Designing a nanobody against an archaeal HicB-like antitoxin

The target is an archaeal protein annotated as containing a HicB-like antitoxin domain of a toxin-antitoxin system.

Target sequence: MNIEMENQLSCNVSIITEKIDDKLVYLARCEELGISDFGDTIEEALKHLKTSLNLLIKYDSSKAEPLKKMQPLFTTRLFL

Starting nanobody, numbered sequentially along the chain: QVQLVESGGGLVQAGGSLRLSCAASERIFRLGAMGWFRQAPGKEREFVAAIHRSLDITDYADSVKGRFTISRDNNKNTISLQMNSLKPEDTAVYYCAAGPPSENLRKAEEYDHWGQGTQVTVSS

All structures here are computed, and every effect on binding is a prediction that no experiment has checked.

What happens with S to D at position 102 of the binder, where the CDR3 serine only grazes the target's T51 and L55? The prediction is a loss, and the starting design stays. The candidate cannot be placed reliably on the target, so its contacts are unknown. A carboxylate may be poorly accommodated beside a helix face that offers threonine and leucine.

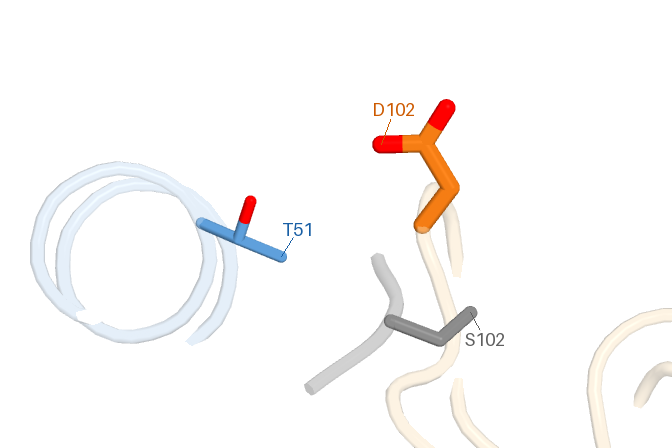
S to D at position 102 near the target's T51, with the old side chain gray, the new one orange and target residues blue. Each close-up shows one of several predicted models, with close polar atoms joined by dashes; the text counts only contacts that most of the models share.

How about three replacements together: R to H at position 30, L to V at 55 and R to E at 106? The binder's R30 forms a salt bridge with the target's E18 and lies against I20 and F38. Its L55 rests on the target's I35, S52 and L56, while R106 has no lasting partner.

This candidate brings a predicted gain and becomes the best design so far. H30 only brushes the target's F38, E106 stays free, and V55 keeps the leucine's partners. The binder's S54 gains hydrogen bonds to the target's D37 and S52, and its H52 settles against that serine. The shorter valine may let CDR2 sit closer, though no single replacement can be credited.

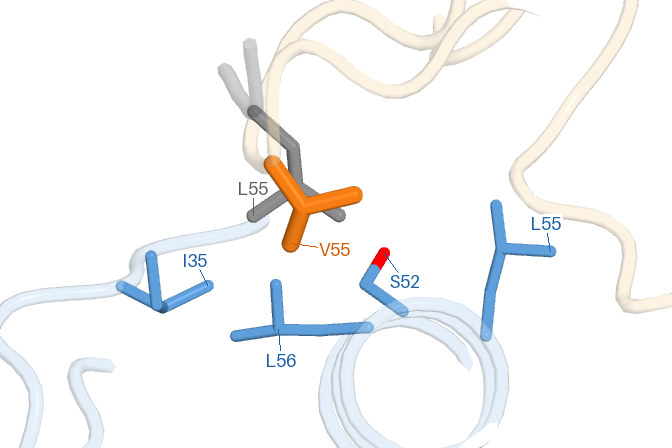
L to V at position 55, with the target's I35, S52, L55 and L56.

What if V to L at position 55 comes with P to D at 100? The valine sits on the target's I35, S52 and L56, and the CDR3 proline on its H48. A loss is predicted, so neither is kept. No dependable arrangement of the complex emerges, and the cause could be the longer leucine, the new charge or both.

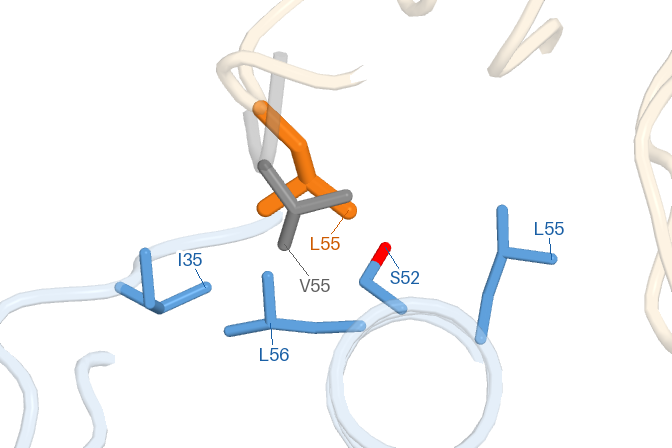
V to L at position 55, with the target's I35, S52, L55 and L56.

Now consider H to N at position 52 with S to A at 102. The histidine hydrogen-bonds to the target's S52 and leans on it and on L55, while the binder's S102 skims the target's T51 and L55. Which way does this go?

The result is a predicted gain, and both replacements join the best design so far. N52 keeps the hydrogen bond and the contact with the target's L55, and A102 remains peripheral. The binder's R27 now rests on the target's D21, while its E103 loses a backbone hydrogen bond to the target's K58. Asparagine may do the same job in less space, but the alanine could also contribute.

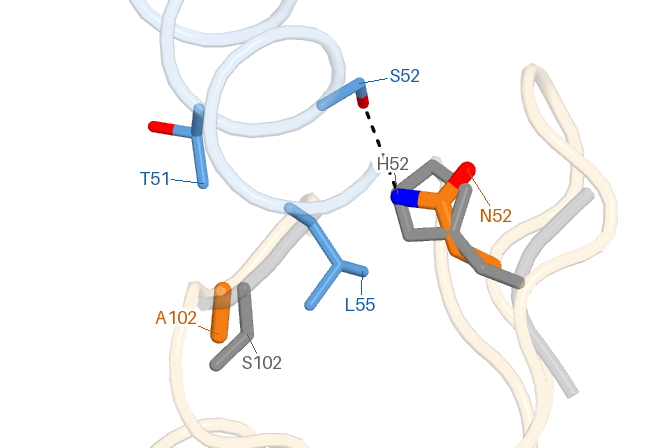
H to N at position 52 and S to A at 102, with the target's T51, S52 and L55.

What follows from N to Q at position 52, S to G at 54 and P to I at 101? N52 bonds to the target's S52 and touches its L55, S54 bonds to its D37 and S52, and P101 lies on its H48 and T51. The predicted loss is large, and all three are dropped. The binder has no reliable placement. Lengthening the amide, deleting a hydroxyl and removing a rigid ring could each disturb the fit.

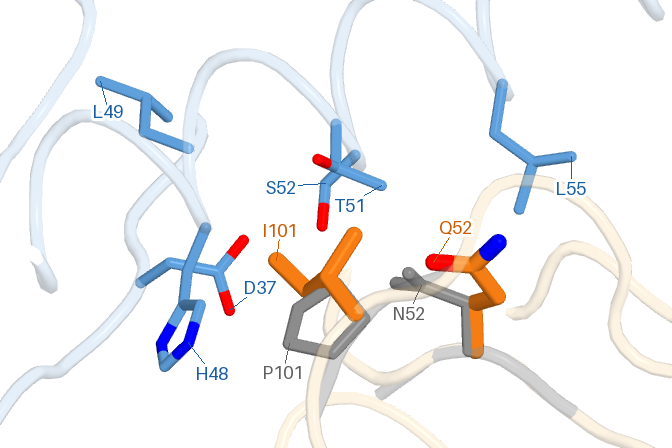
P to I at position 101 and N to Q at 52, overlaid on the earlier design's pose, with the target's D37, H48, L49, T51, S52 and L55.

What does P to D at position 100 do alone, given that the proline rests on the target's H48? It gives a large predicted loss and is set aside. The aspartate still touches that histidine, but contacts shift elsewhere: the binder's R53 lets go of the target's S36 and D37, R27 eases off its D21, and S54 gains a bond to its S36 backbone. Proline probably matters for shaping the loop as well as for its own contact.

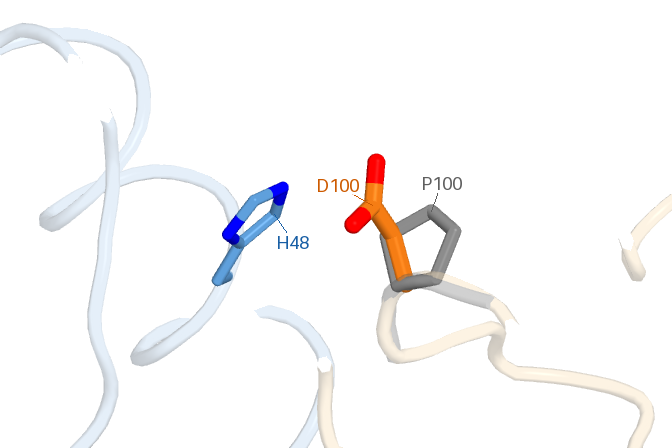
P to D at position 100, with the target's H48.

And S to N at position 54, where the binder's serine hydrogen-bonds to the target's D37 and S52? Here the prediction is a large loss, so serine stays. Asparagine bonds to and presses on the target's D37 but misses its S52, and the binder's R53 comes away from the target's S36, D37 and F38. The amide may be too bulky for a space that suits a hydroxyl.

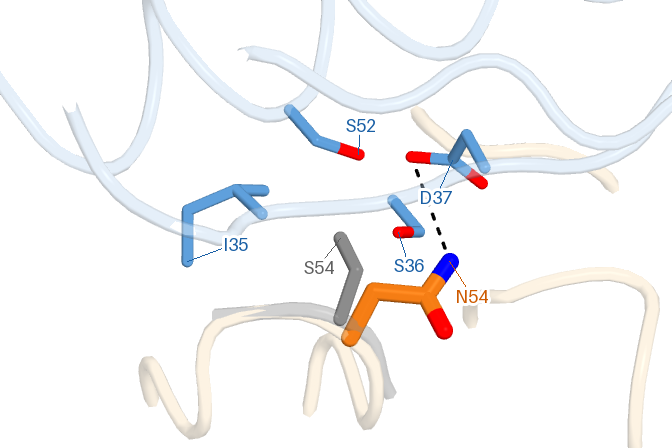
S to N at position 54, with the target's I35, S36, D37 and S52.

What comes of D to P at position 59, a CDR2 site that just reaches the target's Y59? Predicted binding is essentially unchanged, and the proline is not adopted. It makes the same glancing contact, suggesting that the aspartate's charge is dispensable.

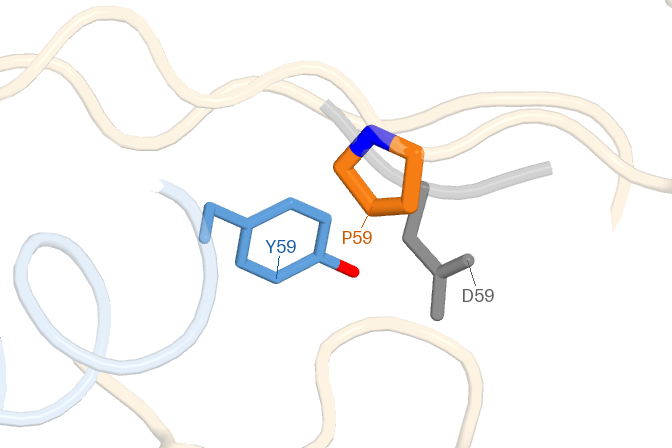
D to P at position 59, with the target's Y59.

How does D to V at position 59 compare, starting from that same faint contact with the target's Y59? This time there is a predicted gain, and valine enters the best design so far. It too only grazes the tyrosine, so contacts do not explain the difference. Proline also removed the charge, so valine's liking for extended backbone is a more plausible reason.

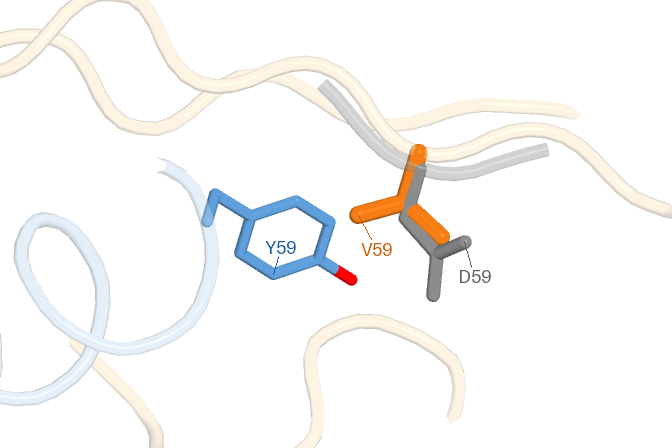
D to V at position 59, with the target's Y59.

Take H to I at position 30, P to S at 101 and A to L at 102. By now H30 lies against the target's I20 and F38, while P101 rests on its H48 and T51, and A102 skims its T51 and L55. What should we expect?

The candidate shows a predicted loss and is not kept. All three sites retain their partners, and S101 adds hydrogen bonds to the target's D37 and S52. The binder's R53 leaves the target's S36 and D37, S54 picks up that S36 backbone, and R27 eases off the target's D21. The new bonds may not repay the loss of proline's rigidity, although any of the three replacements could be responsible.

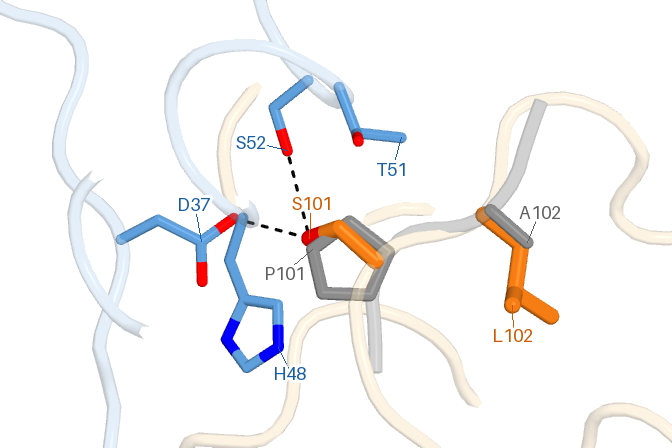
P to S at position 101 and A to L at 102, with the target's D37, H48, T51 and S52.

What about R to Y at position 53? This CDR2 arginine bonds to the target's S36 backbone, forms a salt bridge with its D37 and lies on its F38. A loss is predicted, and arginine remains. Tyrosine finds no lasting partner, the binder's S54 trades the target's S52 for the S36 backbone, and its R27 loosens from the target's D21. The broad ring may fit poorly beside this strand.

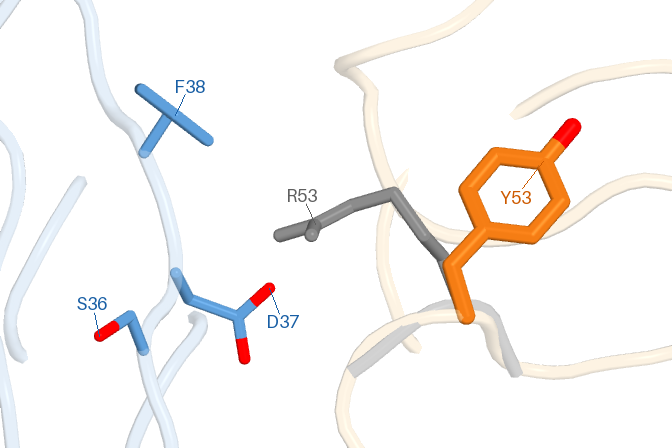
R to Y at position 53, with the target's S36, D37 and F38.

How does the binder respond to L to N at position 105, where its CDR3 leucine rests on the target's L55? With a predicted loss, so the leucine is retained. Asparagine hardly reaches the target's L55, and a shorter, polar side chain is probably a poorer cover for that hydrophobic surface.

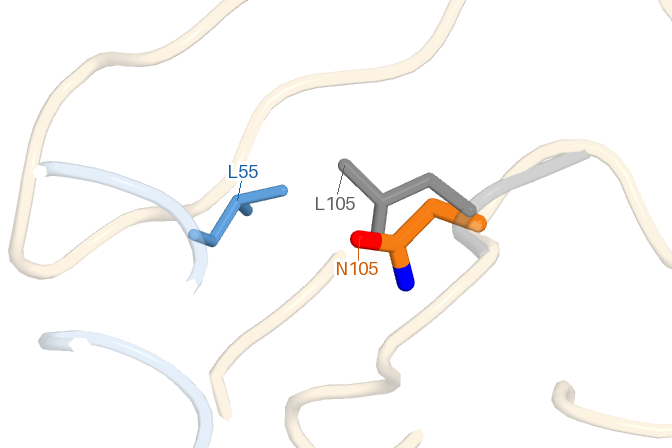
L to N at position 105, with the target's L55.

Suppose we combine E to K at position 26, H to W at 30 and S to M at 54. E26 touches the target's I20 and sits near the like charge of its D21, H30 lies on its I20 and F38, and S54 bonds to its D37 and S52. How does this candidate fare?

It suffers a large predicted loss and is discarded. K26 barely reaches the target's I20 and D21, W30 keeps only its F38, and M54 lies across its S36, D37 and F38 without hydrogen bonding. The binder's R53 loses those same partners, while its E103 gains a bond to the target's N54. Crowding at binder position 54 would agree with the asparagine result, but it is not isolated here.

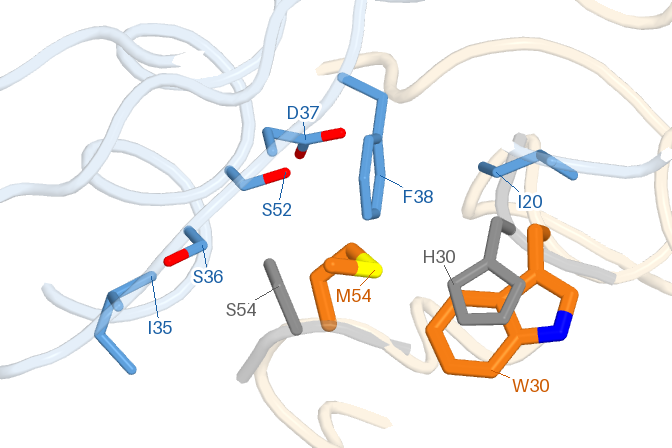
S to M at position 54 and H to W at 30, with the target's I20, I35, S36, D37, F38 and S52.

What happens with R to L at position 53, where the arginine engages the target's S36, D37 and F38? The outcome is a predicted gain, making this the best design so far. Like tyrosine, leucine holds no steady contact, and the binder's S54 again swaps the target's S52 for the S36 backbone. The binder's L105 also slips off the target's L55.

Contacts do not explain why leucine and tyrosine differ, though leucine may be easier to accommodate in the loop. The salt bridge appears dispensable, so its disappearance is unlikely to account by itself for the earlier losses.

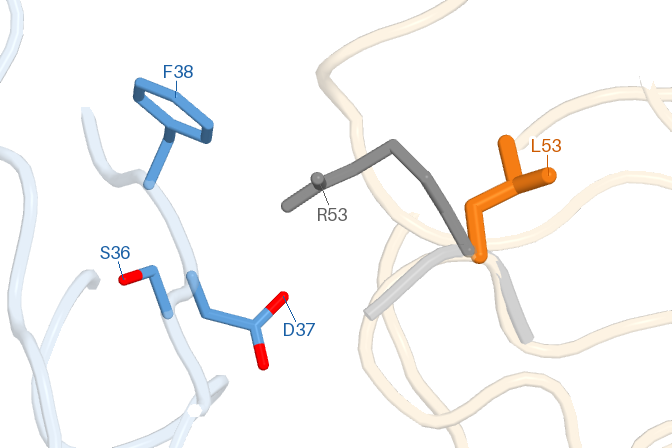
R to L at position 53, with the target's S36, D37 and F38.

Where do R to L at position 27, P to I at 101 and E to A at 103 lead? R27 bonds through its backbone to the target's D21 and lies near the like charge of its K23. P101 rests on the target's H48 and T51, and E103 brushes its T51 and L55.

They lead to a large predicted loss, and none is carried forward. L27 keeps the backbone bond and lies against the target's I20, D21 and K23, I101 additionally reaches its D37, and A103 only grazes its T51. The binder's P100, however, leaves the target's H48. A reshaped CDR3 may outweigh the added contacts, though the blame cannot be assigned.

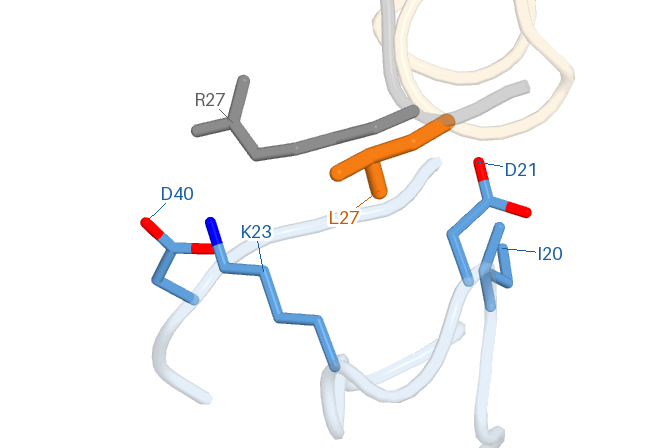
R to L at position 27, with the target's I20, D21, K23 and D40.

What of N to V at position 52, V to F at 55 and I to T at 57? N52 bonds to the target's S52 and touches its L55, V55 sits on its I35, S52 and L56, and I57 covers its L55, L56 and Y59. A large loss is predicted, and the best design so far stands. The complex cannot be modeled with confidence. Losing a hydrogen-bonding group, crowding the valine's site and shrinking a hydrophobic contact are all plausible causes.

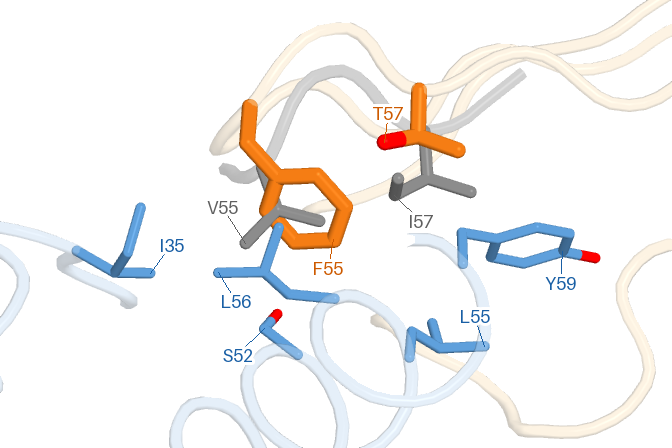
V to F at position 55 and I to T at 57, with the target's I35, S52, L55, L56 and Y59.

How would G to D at position 32 and P to D at 101 behave? The CDR1 glycine just reaches the target's D37, and the proline lies on its H48 and T51. The pair produces a large predicted loss and is dropped. No trustworthy placement is found. Either new carboxylate might be repelled by the target's D37, and both replacements alter backbone freedom.

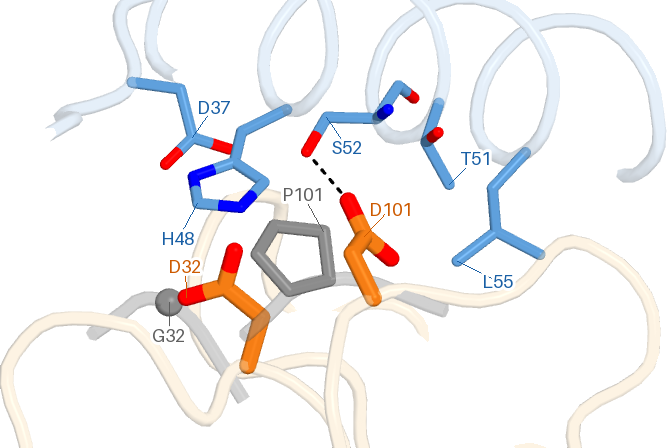
P to D at position 101 and G to D at 32, with the target's D37, H48, T51, S52 and L55.

What do N to L at position 104 and A to E at 108 change, when neither CDR3 residue steadily touches the target? Predicted binding stays about level, and neither is adopted. The binder's L105 regains the target's L55, but the new side chains have no lasting partners, which probably explains the tolerance.

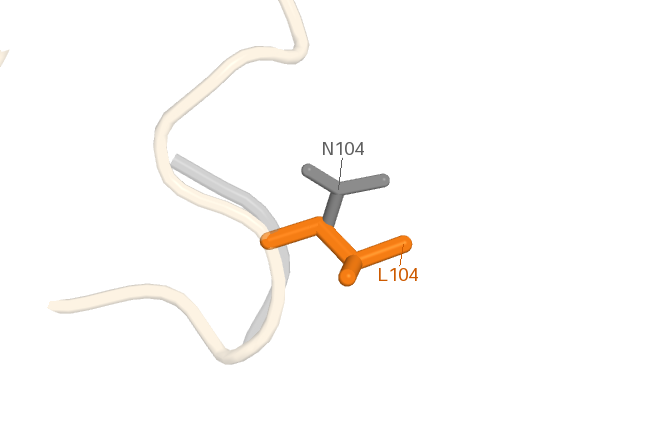
N to L at position 104, with no target residue close enough to be drawn.

The best design overall is the candidate that introduced L53. It shows a large predicted gain over the start and a confidently modeled interface. It carries R to H at position 30, H to N at 52, R to L at 53, L to V at 55, D to V at 59, S to A at 102 and R to E at 106.

Final sequence: QVQLVESGGGLVQAGGSLRLSCAASERIFHLGAMGWFRQAPGKEREFVAAINLSVDITVYADSVKGRFTISRDNNKNTISLQMNSLKPEDTAVYYCAAGPPAENLEKAEEYDHWGQGTQVTVSS

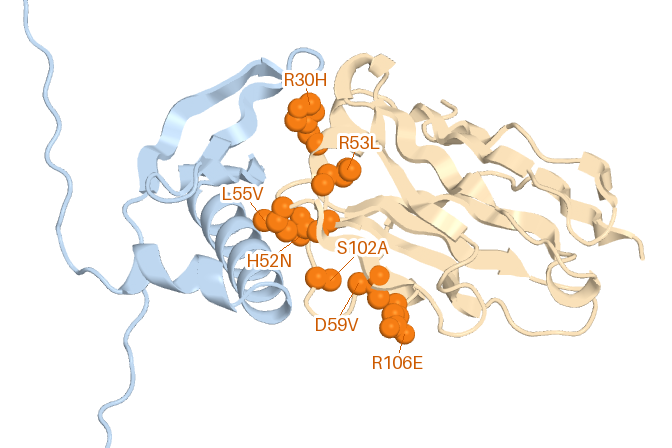
The final complex, with the target pale blue, the binder pale orange and side chains that differ from the start as orange spheres.

So what does this target want? The predictions favor a compact CDR2, with N52 bonding to the target's S52, a small hydroxyl at binder position 54 for the target's S36 and D37, and aliphatic V55 and I57 covering the target's I35, L55, L56 and Y59. They favor prolines at binder positions 100 and 101 against the target's H48 and T51. In CDR1, E26, R27 and H30 hold the target's I20, D21 and F38, although none was varied alone. Leucine at binder position 53 and valine at 59 are favored for reasons the contacts leave open, and leucine is preferred to asparagine at 105.

The predictions argue against aspartate at binder positions 100 and 102, tyrosine at 53 and a larger side chain at 54. Less certainly, since these came in combinations, they discourage replacing P101 or enlarging V55. On this surface they favor small, well-fitted side chains and preserved loop shape over simply adding contacts.